Researcher: A helix tyrosine, set between alanines and leucines, is a landmark on our target, an ANTAR domain-containing protein from Nocardia. The binder is a nanobody, numbered sequentially rather than by an antibody scheme.

Target: MATPEPLNHKTFVQADGMLAEFMCQVRLLDLTVERARELLYIHRHHHPDECTVHLEAAYLLLIEDGD

Starting nanobody: QVQLQESGGGLVAAGGSLRLSCAASGNIFNIISEGWYRQAPGKERELVASIIAGVLTNYADSVKGRFTISRDNAKNTVYLAMASLKPEDTAVYYCAATQVERDSYTGRVKIKGDYWGQGTQVTVSS

Computed backbone of the complex, before any changes:
Amino acid sequence: MATPEPLNHKTFVQADGMLAEFMCQVRLLDLTVERARELLYIHRHHHPDECTVHLEAAYLLLIEDGD
Amino acid sequence: QVQLQESGGGLVAAGGSLRLSCAASGNIFNIISEGWYRQAPGKERELVASIIAGVLTNYADSVKGRFTISRDNAKNTVYLAMASLKPEDTAVYYCAATQVERDSYTGRVKIKGDYWGQGTQVTVSS
Repeated sequence: MATPEPLNHKTFVQADGMLAEFMCQVRLLDLTVERARELLYIHRHHHPDECTVHLEAAYLLLIEDGD
Repeated sequence: QVQLQESGGGLVAAGGSLRLSCAASGNIFNIISEGWYRQAPGKERELVASIIAGVLTNYADSVKGRFTISRDNAKNTVYLAMASLKPEDTAVYYCAATQVERDSYTGRVKIKGDYWGQGTQVTVSS
């Protein structure tokens, strides 16, 4: 098709890798509770509307409380 | 929909303490974060404290060491314990919560809504 493809917001990076600490608009592979705590802290000042890493880390922590 | 009700505001002397409460009711599943904001006359609303996923707390620099945010999961209530209050803490304090949902098909988590209380006045006299 001649139209430009939209940017792929489904880009995945390893949760335990350095890219997860620098990038906000990526999804995380193999995210553990322990790593989610670290990434949430690193991205804590980012808005969840603007930072997928923040949102995914926070969500994992929320559901792992048994909620 | 989520309903938030603040309580605990009032008049207090400088150096004093207050504890604000924010009770959540309604469809309260998947509240990813709660926070306290304040707005003084003539100023923009500012974040005071937030708690994310029930575990990570953030504070504005102006309140660090004096204010503590906490959550009682059984009561779905968030607290703001305020100590060493100063006249510049005078403001209307608002509770806010962010709700998310997960798309079961894509696995993506998205913001479902942001909710606000009506506010409670805190006045610190010199």

Modeller: Every structure here, and every verdict on binding, is computed rather than measured. The starting nanobody has no reliably predicted position on the target.

Researcher: Which way does Glu34→Asn, in CDR1, shift affinity?

Modeller: Neither way; predicted affinity is about unchanged. Removing the charge leaves the binder's position uncertain, and the starting design stays.

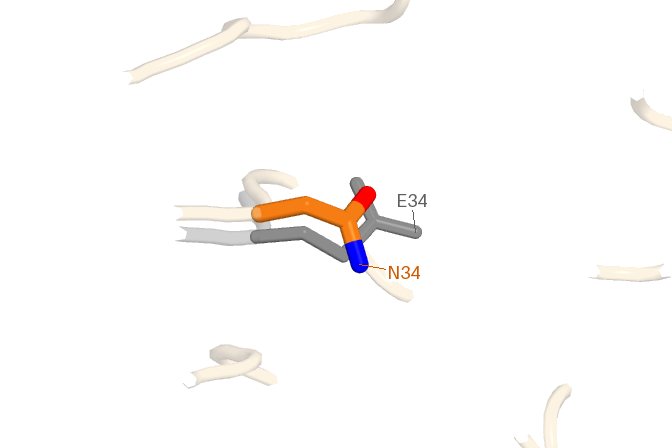
Glu34→Asn, with no target residue near enough to draw; close-ups show old side chains gray, new ones orange and target residues blue. These views use one predicted model apiece and draw its polar contacts as dashes; the discussion ignores those that don't recur across predictions.

Researcher: Do Leu56→Gln in CDR2, with Val109→Thr and Ile111→Leu in CDR3, make a weaker or stronger partner?

Modeller: Weaker, by prediction. Two greasy side chains turn polar, but neither design docks convincingly, so contacts cannot explain the drop.

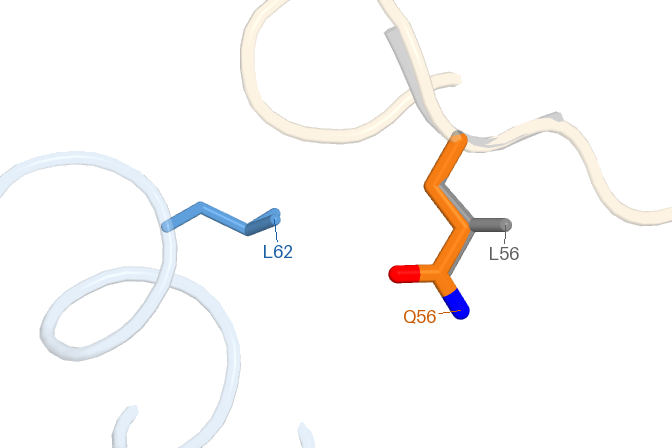
Leu56→Gln near target Leu62, with the old binder laid onto the new pose.

Researcher: What follows from Asn30→Lys and Ile32→Thr in CDR1, with Asn58→Ser in CDR2?

Modeller: Decline, as modelled. There is still no dependable interface to show why, so we keep the starting design.

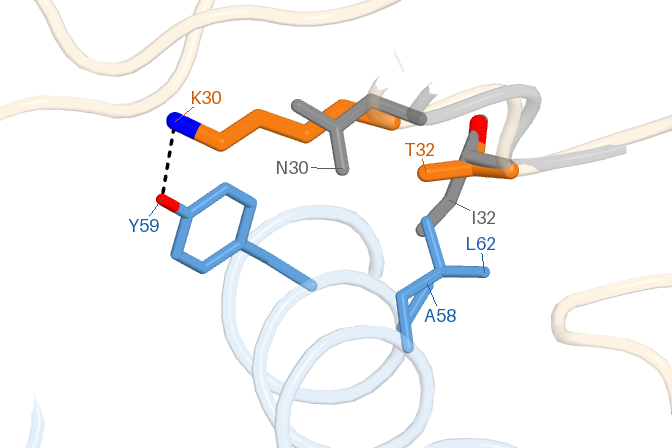
Ile32→Thr and Asn30→Lys near target Ala58, Tyr59 and Leu62.

Researcher: Would Arg108→Trp, in CDR3, hurt the binder's grip?

Modeller: No, it is predicted to improve it. A definite pose emerges, with the tryptophan against target Phe12, Arg27 and Glu56. Its broad ring plausibly suits the phenylalanine and the long side chains nearby, whereas arginine would bring a like charge toward Arg27. This becomes the best design so far.

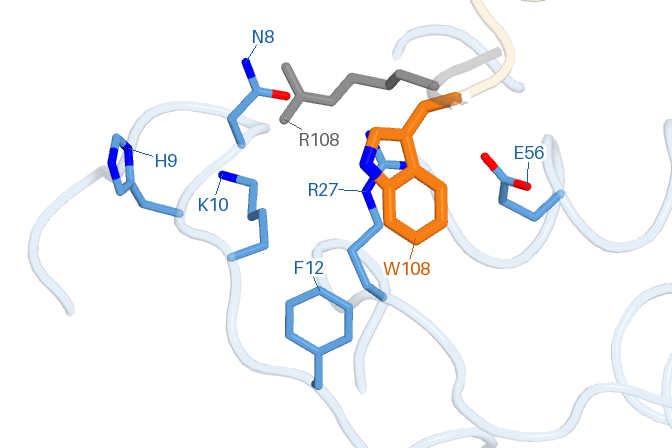
Arg108→Trp among target residues including Phe12, Arg27 and Glu56.

Researcher: Do Ala53→Trp in CDR2 and Trp108→Tyr improve recognition?

Modeller: No, predicted recognition worsens, and the pose becomes uncertain. Ala53 sits against target Ala58 and Leu61, where tryptophan may not fit, while tyrosine offers less surface to the Phe12 patch. Either could be responsible.

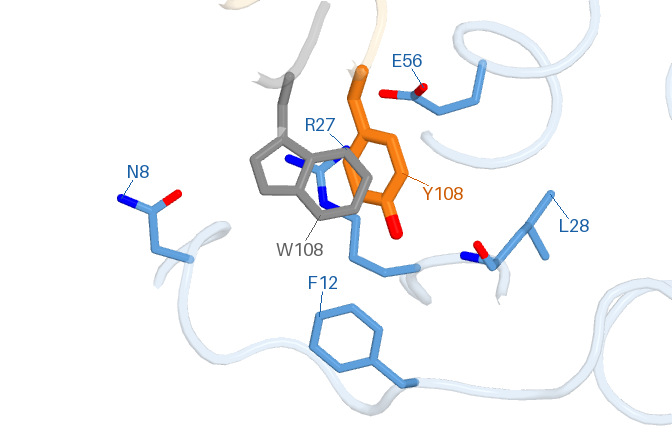
Trp108→Tyr near target Phe12, Arg27 and Glu56, with the variant laid onto the earlier pose.

Researcher: Where do Ile32→Met, Val109→Trp and Ile111→Lys take affinity?

Modeller: Sharply downward, in the prediction, with no trustworthy pose left. On the target, Ile32 touches Pro48 and Ala58, and Ile111 touches Pro48 and Asp49. Val109 lies against Leu55, Glu56 and Tyr59, its backbone hydrogen-bonded to Glu56. Added bulk or charge could disrupt this packing, but the three effects are entangled.

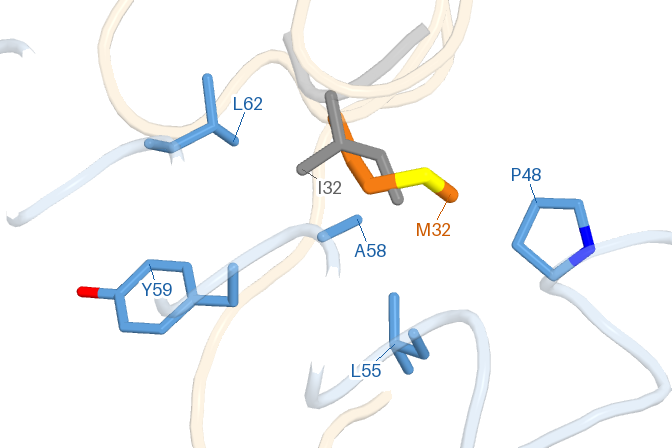
Ile32→Met near target Pro48, Leu55, Ala58, Tyr59 and Leu62.

Researcher: Is a variant with Ile52→Phe in CDR2, plus Arg102→Asn and Thr106→Glu in CDR3, weaker or stronger?

Modeller: Apparently neither, though the modelled pose changes. Ile52 packs against target Leu40 and His54, while the phenylalanine meets Pro6, Leu7 and Met23. Position 102 loses target Tyr59, and 106 makes no lasting contact either way. A similar outcome can thus hide a different interface. The Trp108 design stays.

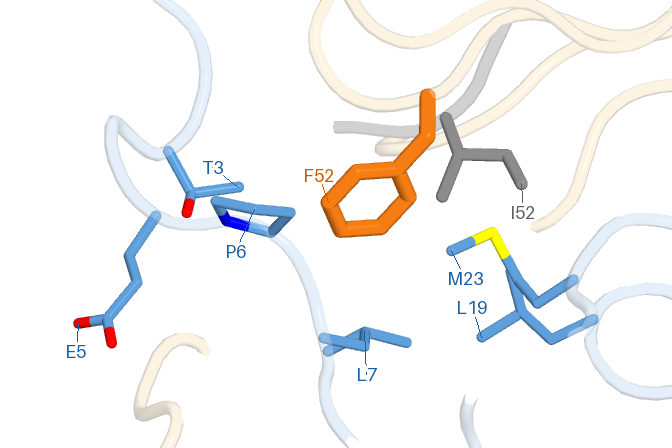
Ile52→Phe near target Pro6, Leu7 and Met23, with the old binder laid onto the new pose.

Researcher: What is the verdict on Ile32→Met alone?

Modeller: Decline, computationally. The isoleucine's packing on target Pro48 and Ala58 gives way to an unresolved pose. In this setting, flexible methionine may hold CDR1 less firmly than a branched side chain.

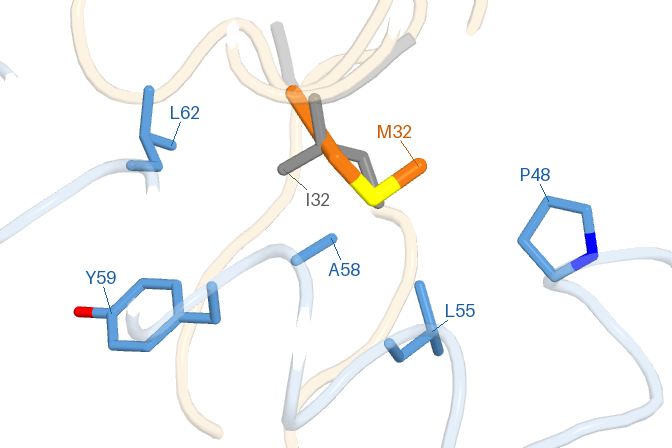
Ile32→Met beside target residues including Pro48 and Ala58.

Researcher: Would Asn58→Phe with Thr106→Phe loosen the grip?

Modeller: Yes, binding is expected to weaken, and the placement becomes doubtful. Asn58 rests on target Arg44 and hydrogen-bonds to its backbone, which phenylalanine's side chain cannot do. Thr106 has no stable contact to lose, so I suspect position 58, without proof.

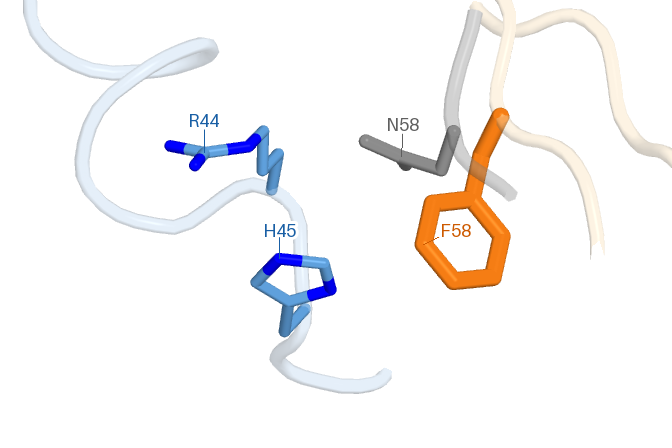
Asn58→Phe near target Arg44 and His45.

Researcher: Does Leu56→Ile improve recognition?

Modeller: No, predicted recognition is essentially unaffected. Both isomers pack against target Leu40 and Tyr41, and isoleucine also reaches Arg44. The patch seems to accept either shape, and the mutation is not kept.

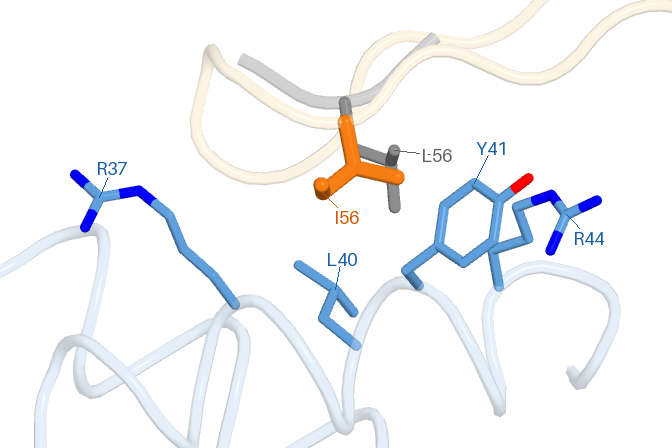
Leu56→Ile beside target Leu40, Tyr41 and Arg44.

Researcher: In which direction does Val55→Leu, in CDR2, move affinity?

Modeller: Neither; it likely holds level. Valine has no consistent contact, and the longer leucine only grazes target Leu61 and Asp65, apparently too little to matter.

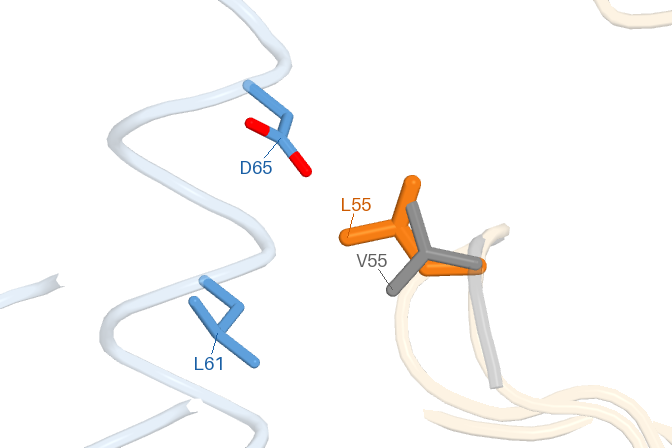
Val55→Leu near target Leu61 and Asp65.

Researcher: Does Val55→Leu with Thr98→Ile and Asp114→Thr, both in CDR3, give a weaker or stronger partner?

Modeller: Stronger, the prediction says. Thr98 only brushes target Pro48, whereas isoleucine packs against its nonpolar ring. Replacing Asp114 removes a negative charge near target Asp49, presumably easing repulsion. Leu55 just skims target Leu61 and changes little alone, so the CDR3 pair probably matters more. All three join the best design so far.

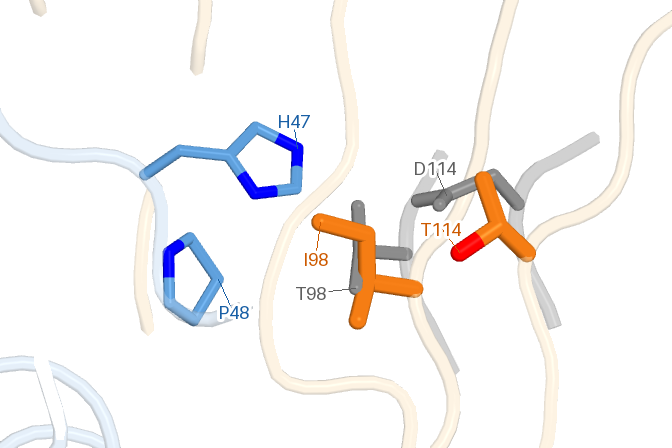
Thr98→Ile and Asp114→Thr, with target His47 and Pro48.

Researcher: How would you sum up Asn30→Gly with Val109→Ile?

Modeller: A predicted decline. Isoleucine keeps valine's packing partners but loses the backbone hydrogen bond to target Glu56, and position 30 loses its light touch on target Tyr59. Trp108 gains target Lys10, yet Ile32 leaves target Pro48 and Ile52 leaves target His54. The binder may be sitting slightly askew.

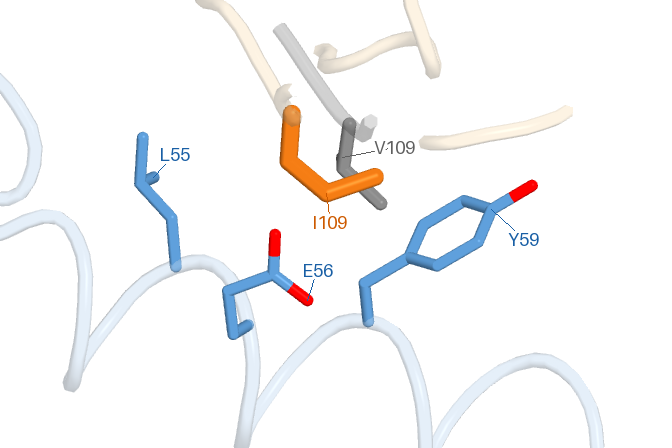
Val109→Ile beside target Leu55, Glu56 and Tyr59.

Researcher: Would Ile32→Met, Ser33→Asn and Asn58→Asp cost the binder its grip?

Modeller: No, the modelled grip improves. On the target, Met32 trades Pro48 for Leu55, Tyr59 and Leu62 while keeping Ala58. Where Ser33 has no firm contact, asparagine covers Pro48 and hydrogen-bonds to His54. Asp58 forms a salt bridge with Arg44 and a hydrogen bond to His45.

Binder Asn30 also gains packing, while Ala53 and Val100 each lose a contact. Methionine alone fares worse in the earlier design, so its value seems to depend on context, perhaps on Asn33 taking over target Pro48. All three are carried forward.

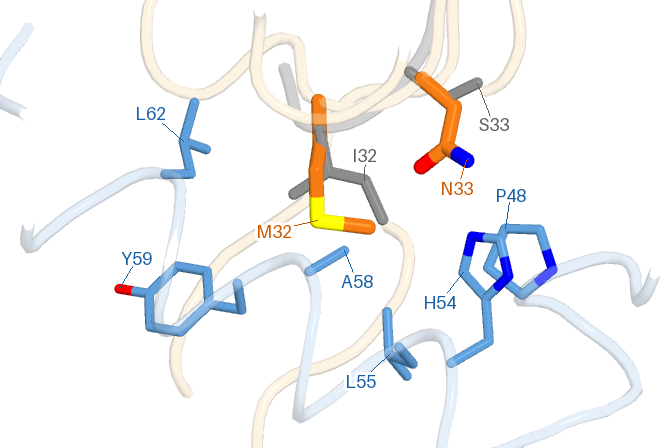
Ile32→Met and Ser33→Asn near target Pro48, His54, Leu55, Ala58, Tyr59 and Leu62.

Researcher: Do Arg102→Ser and Trp108→His sharpen recognition?

Modeller: No, it is computed to stay about the same. Position 102 hardly touches target Tyr59 either way. Histidine keeps target Arg27 but gives up Phe12 and Glu56, and the contacts do not explain why that costs so little. We retain Arg102 and Trp108.

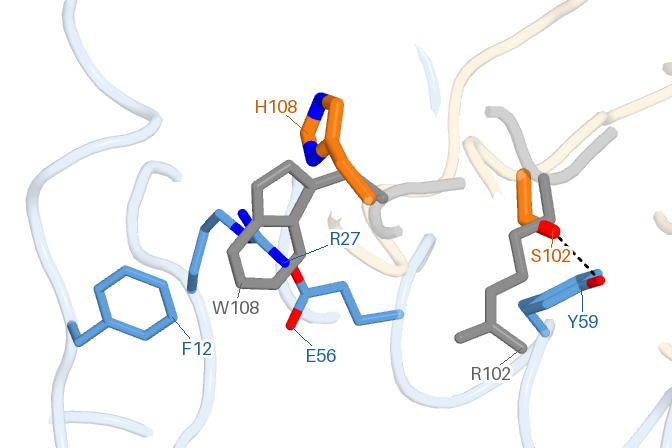
Trp108→His and Arg102→Ser near target Phe12, Arg27, Glu56 and Tyr59.

Researcher: Which way does affinity go with Asn33→Met and, in CDR3, Val100→Ile?

Modeller: Steeply downward, by prediction. Met33 loses both target Pro48 and the hydrogen bond to His54. Ile100 spreads from target Tyr59 onto Ala58 and Leu62, possibly crowding Met32, which leaves Tyr59 and Leu62 and regains Pro48. Asn30 loses target Leu62 too. Binder Gly107 gains a backbone hydrogen bond to target Arg27, but Arg102 comes close to that like charge.

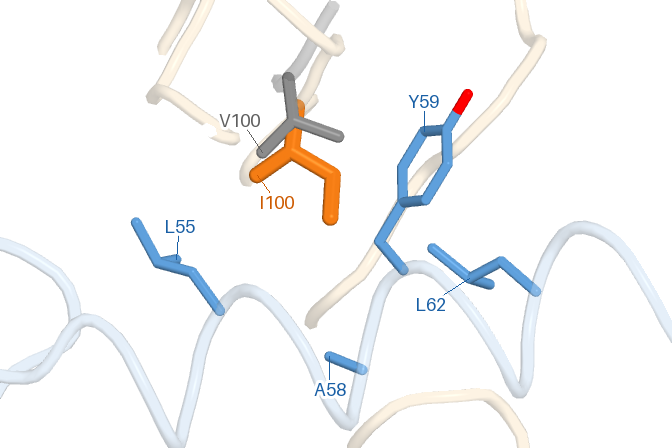
Val100→Ile near target Leu55, Ala58, Tyr59 and Leu62.

Researcher: Is Leu56→Ile with Val109→Pro a weaker or stronger partner?

Modeller: Stronger, it appears from the model. Ile56 again adds target Arg44 to Leu40 and Tyr41. Proline keeps valine's contacts with target Leu55, Glu56 and Tyr59, and may stiffen CDR3 in a useful shape. Met32 gains target Pro48, Ile52 gains Arg44, and Asp58 packs against His45. Ile56 alone makes little difference earlier, which points toward proline or the combination. This is now the best design so far.

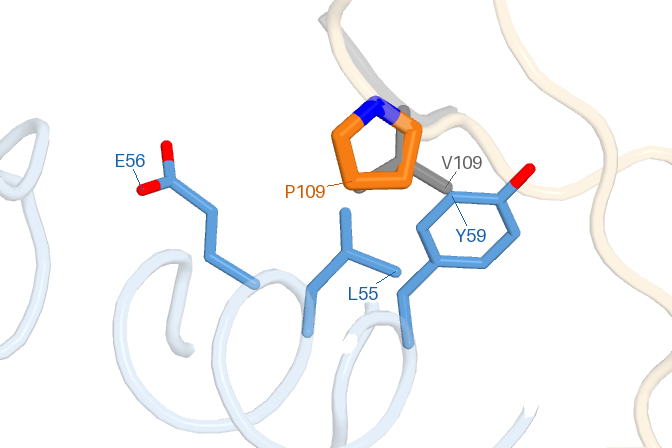
Val109→Pro against target Leu55, Glu56 and Tyr59.

Researcher: What verdict fits Met32→Tyr, Asp58→Asn and Ile111→Asp?

Modeller: Decline, and a large one is predicted, with no credible pose. Rigid tyrosine may not fit methionine's niche between target Pro48 and the Tyr59 helix. Asparagine forfeits the salt bridge to target Arg44, and Asp111 would put negative charge beside target Asp49. These effects cannot be separated.

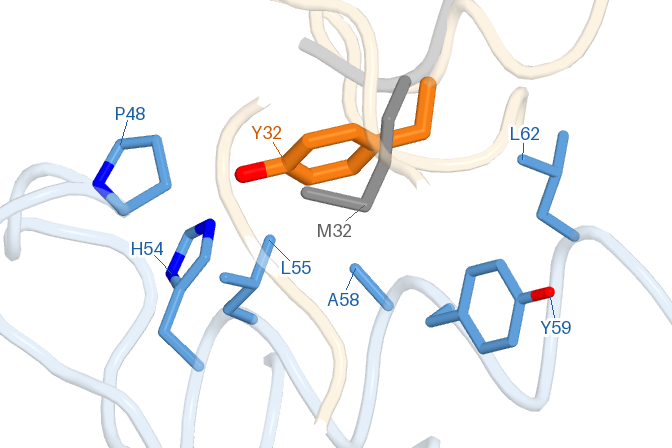
Met32→Tyr near target Pro48, His54, Leu55, Ala58, Tyr59 and Leu62.

Researcher: Which design comes out best overall?

Modeller: The one from the Leu56→Ile and Val109→Pro step, which also carries Met32, Asn33, Leu55, Asp58, Ile98, Trp108 and Thr114. It is predicted to bind far better than the start, with a confidently modelled interface.

Final nanobody: QVQLQESGGGLVAAGGSLRLSCAASGNIFNIMNEGWYRQAPGKERELVASIIAGLITDYADSVKGRFTISRDNAKNTVYLAMASLKPEDTAVYYCAAIQVERDSYTGWPKIKGTYWGQGTQVTVSS

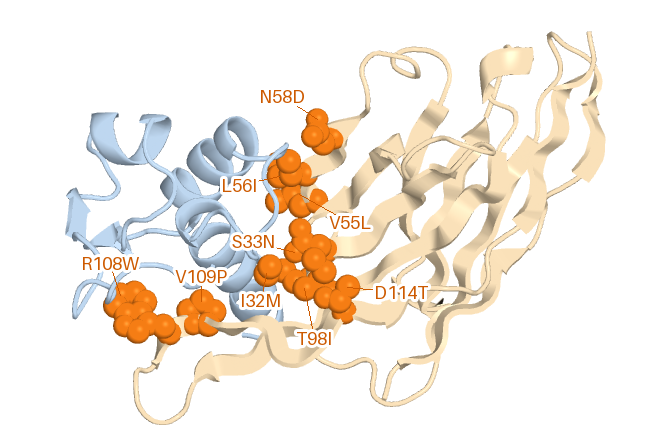
The final complex, with the target pale blue, the binder pale orange and side chains that differ from the start as orange spheres.

Researcher: So what does this target want from a binder?

Modeller: The predictions favor modestly sized nonpolar side chains on its helices: Met32, Val100 and Pro109 around target Tyr59, Ala53 by target Leu61, and Ile52 and Ile56 at target Leu40. Ile98 and Ile111 cover target Pro48. An aromatic ring at 108 suits target Arg27, with tryptophan also reaching Phe12. Polar partners belong at binder 33, an asparagine for target His54, and at 58, an aspartate for target Arg44.

They disfavor negative charge near target Asp49, bulky aromatics at binder 32, 53, 58 or 109, and giving up those polar partners. Most of these lessons come from combined mutations, so they are inferences, and Met32 is favored only in the right company.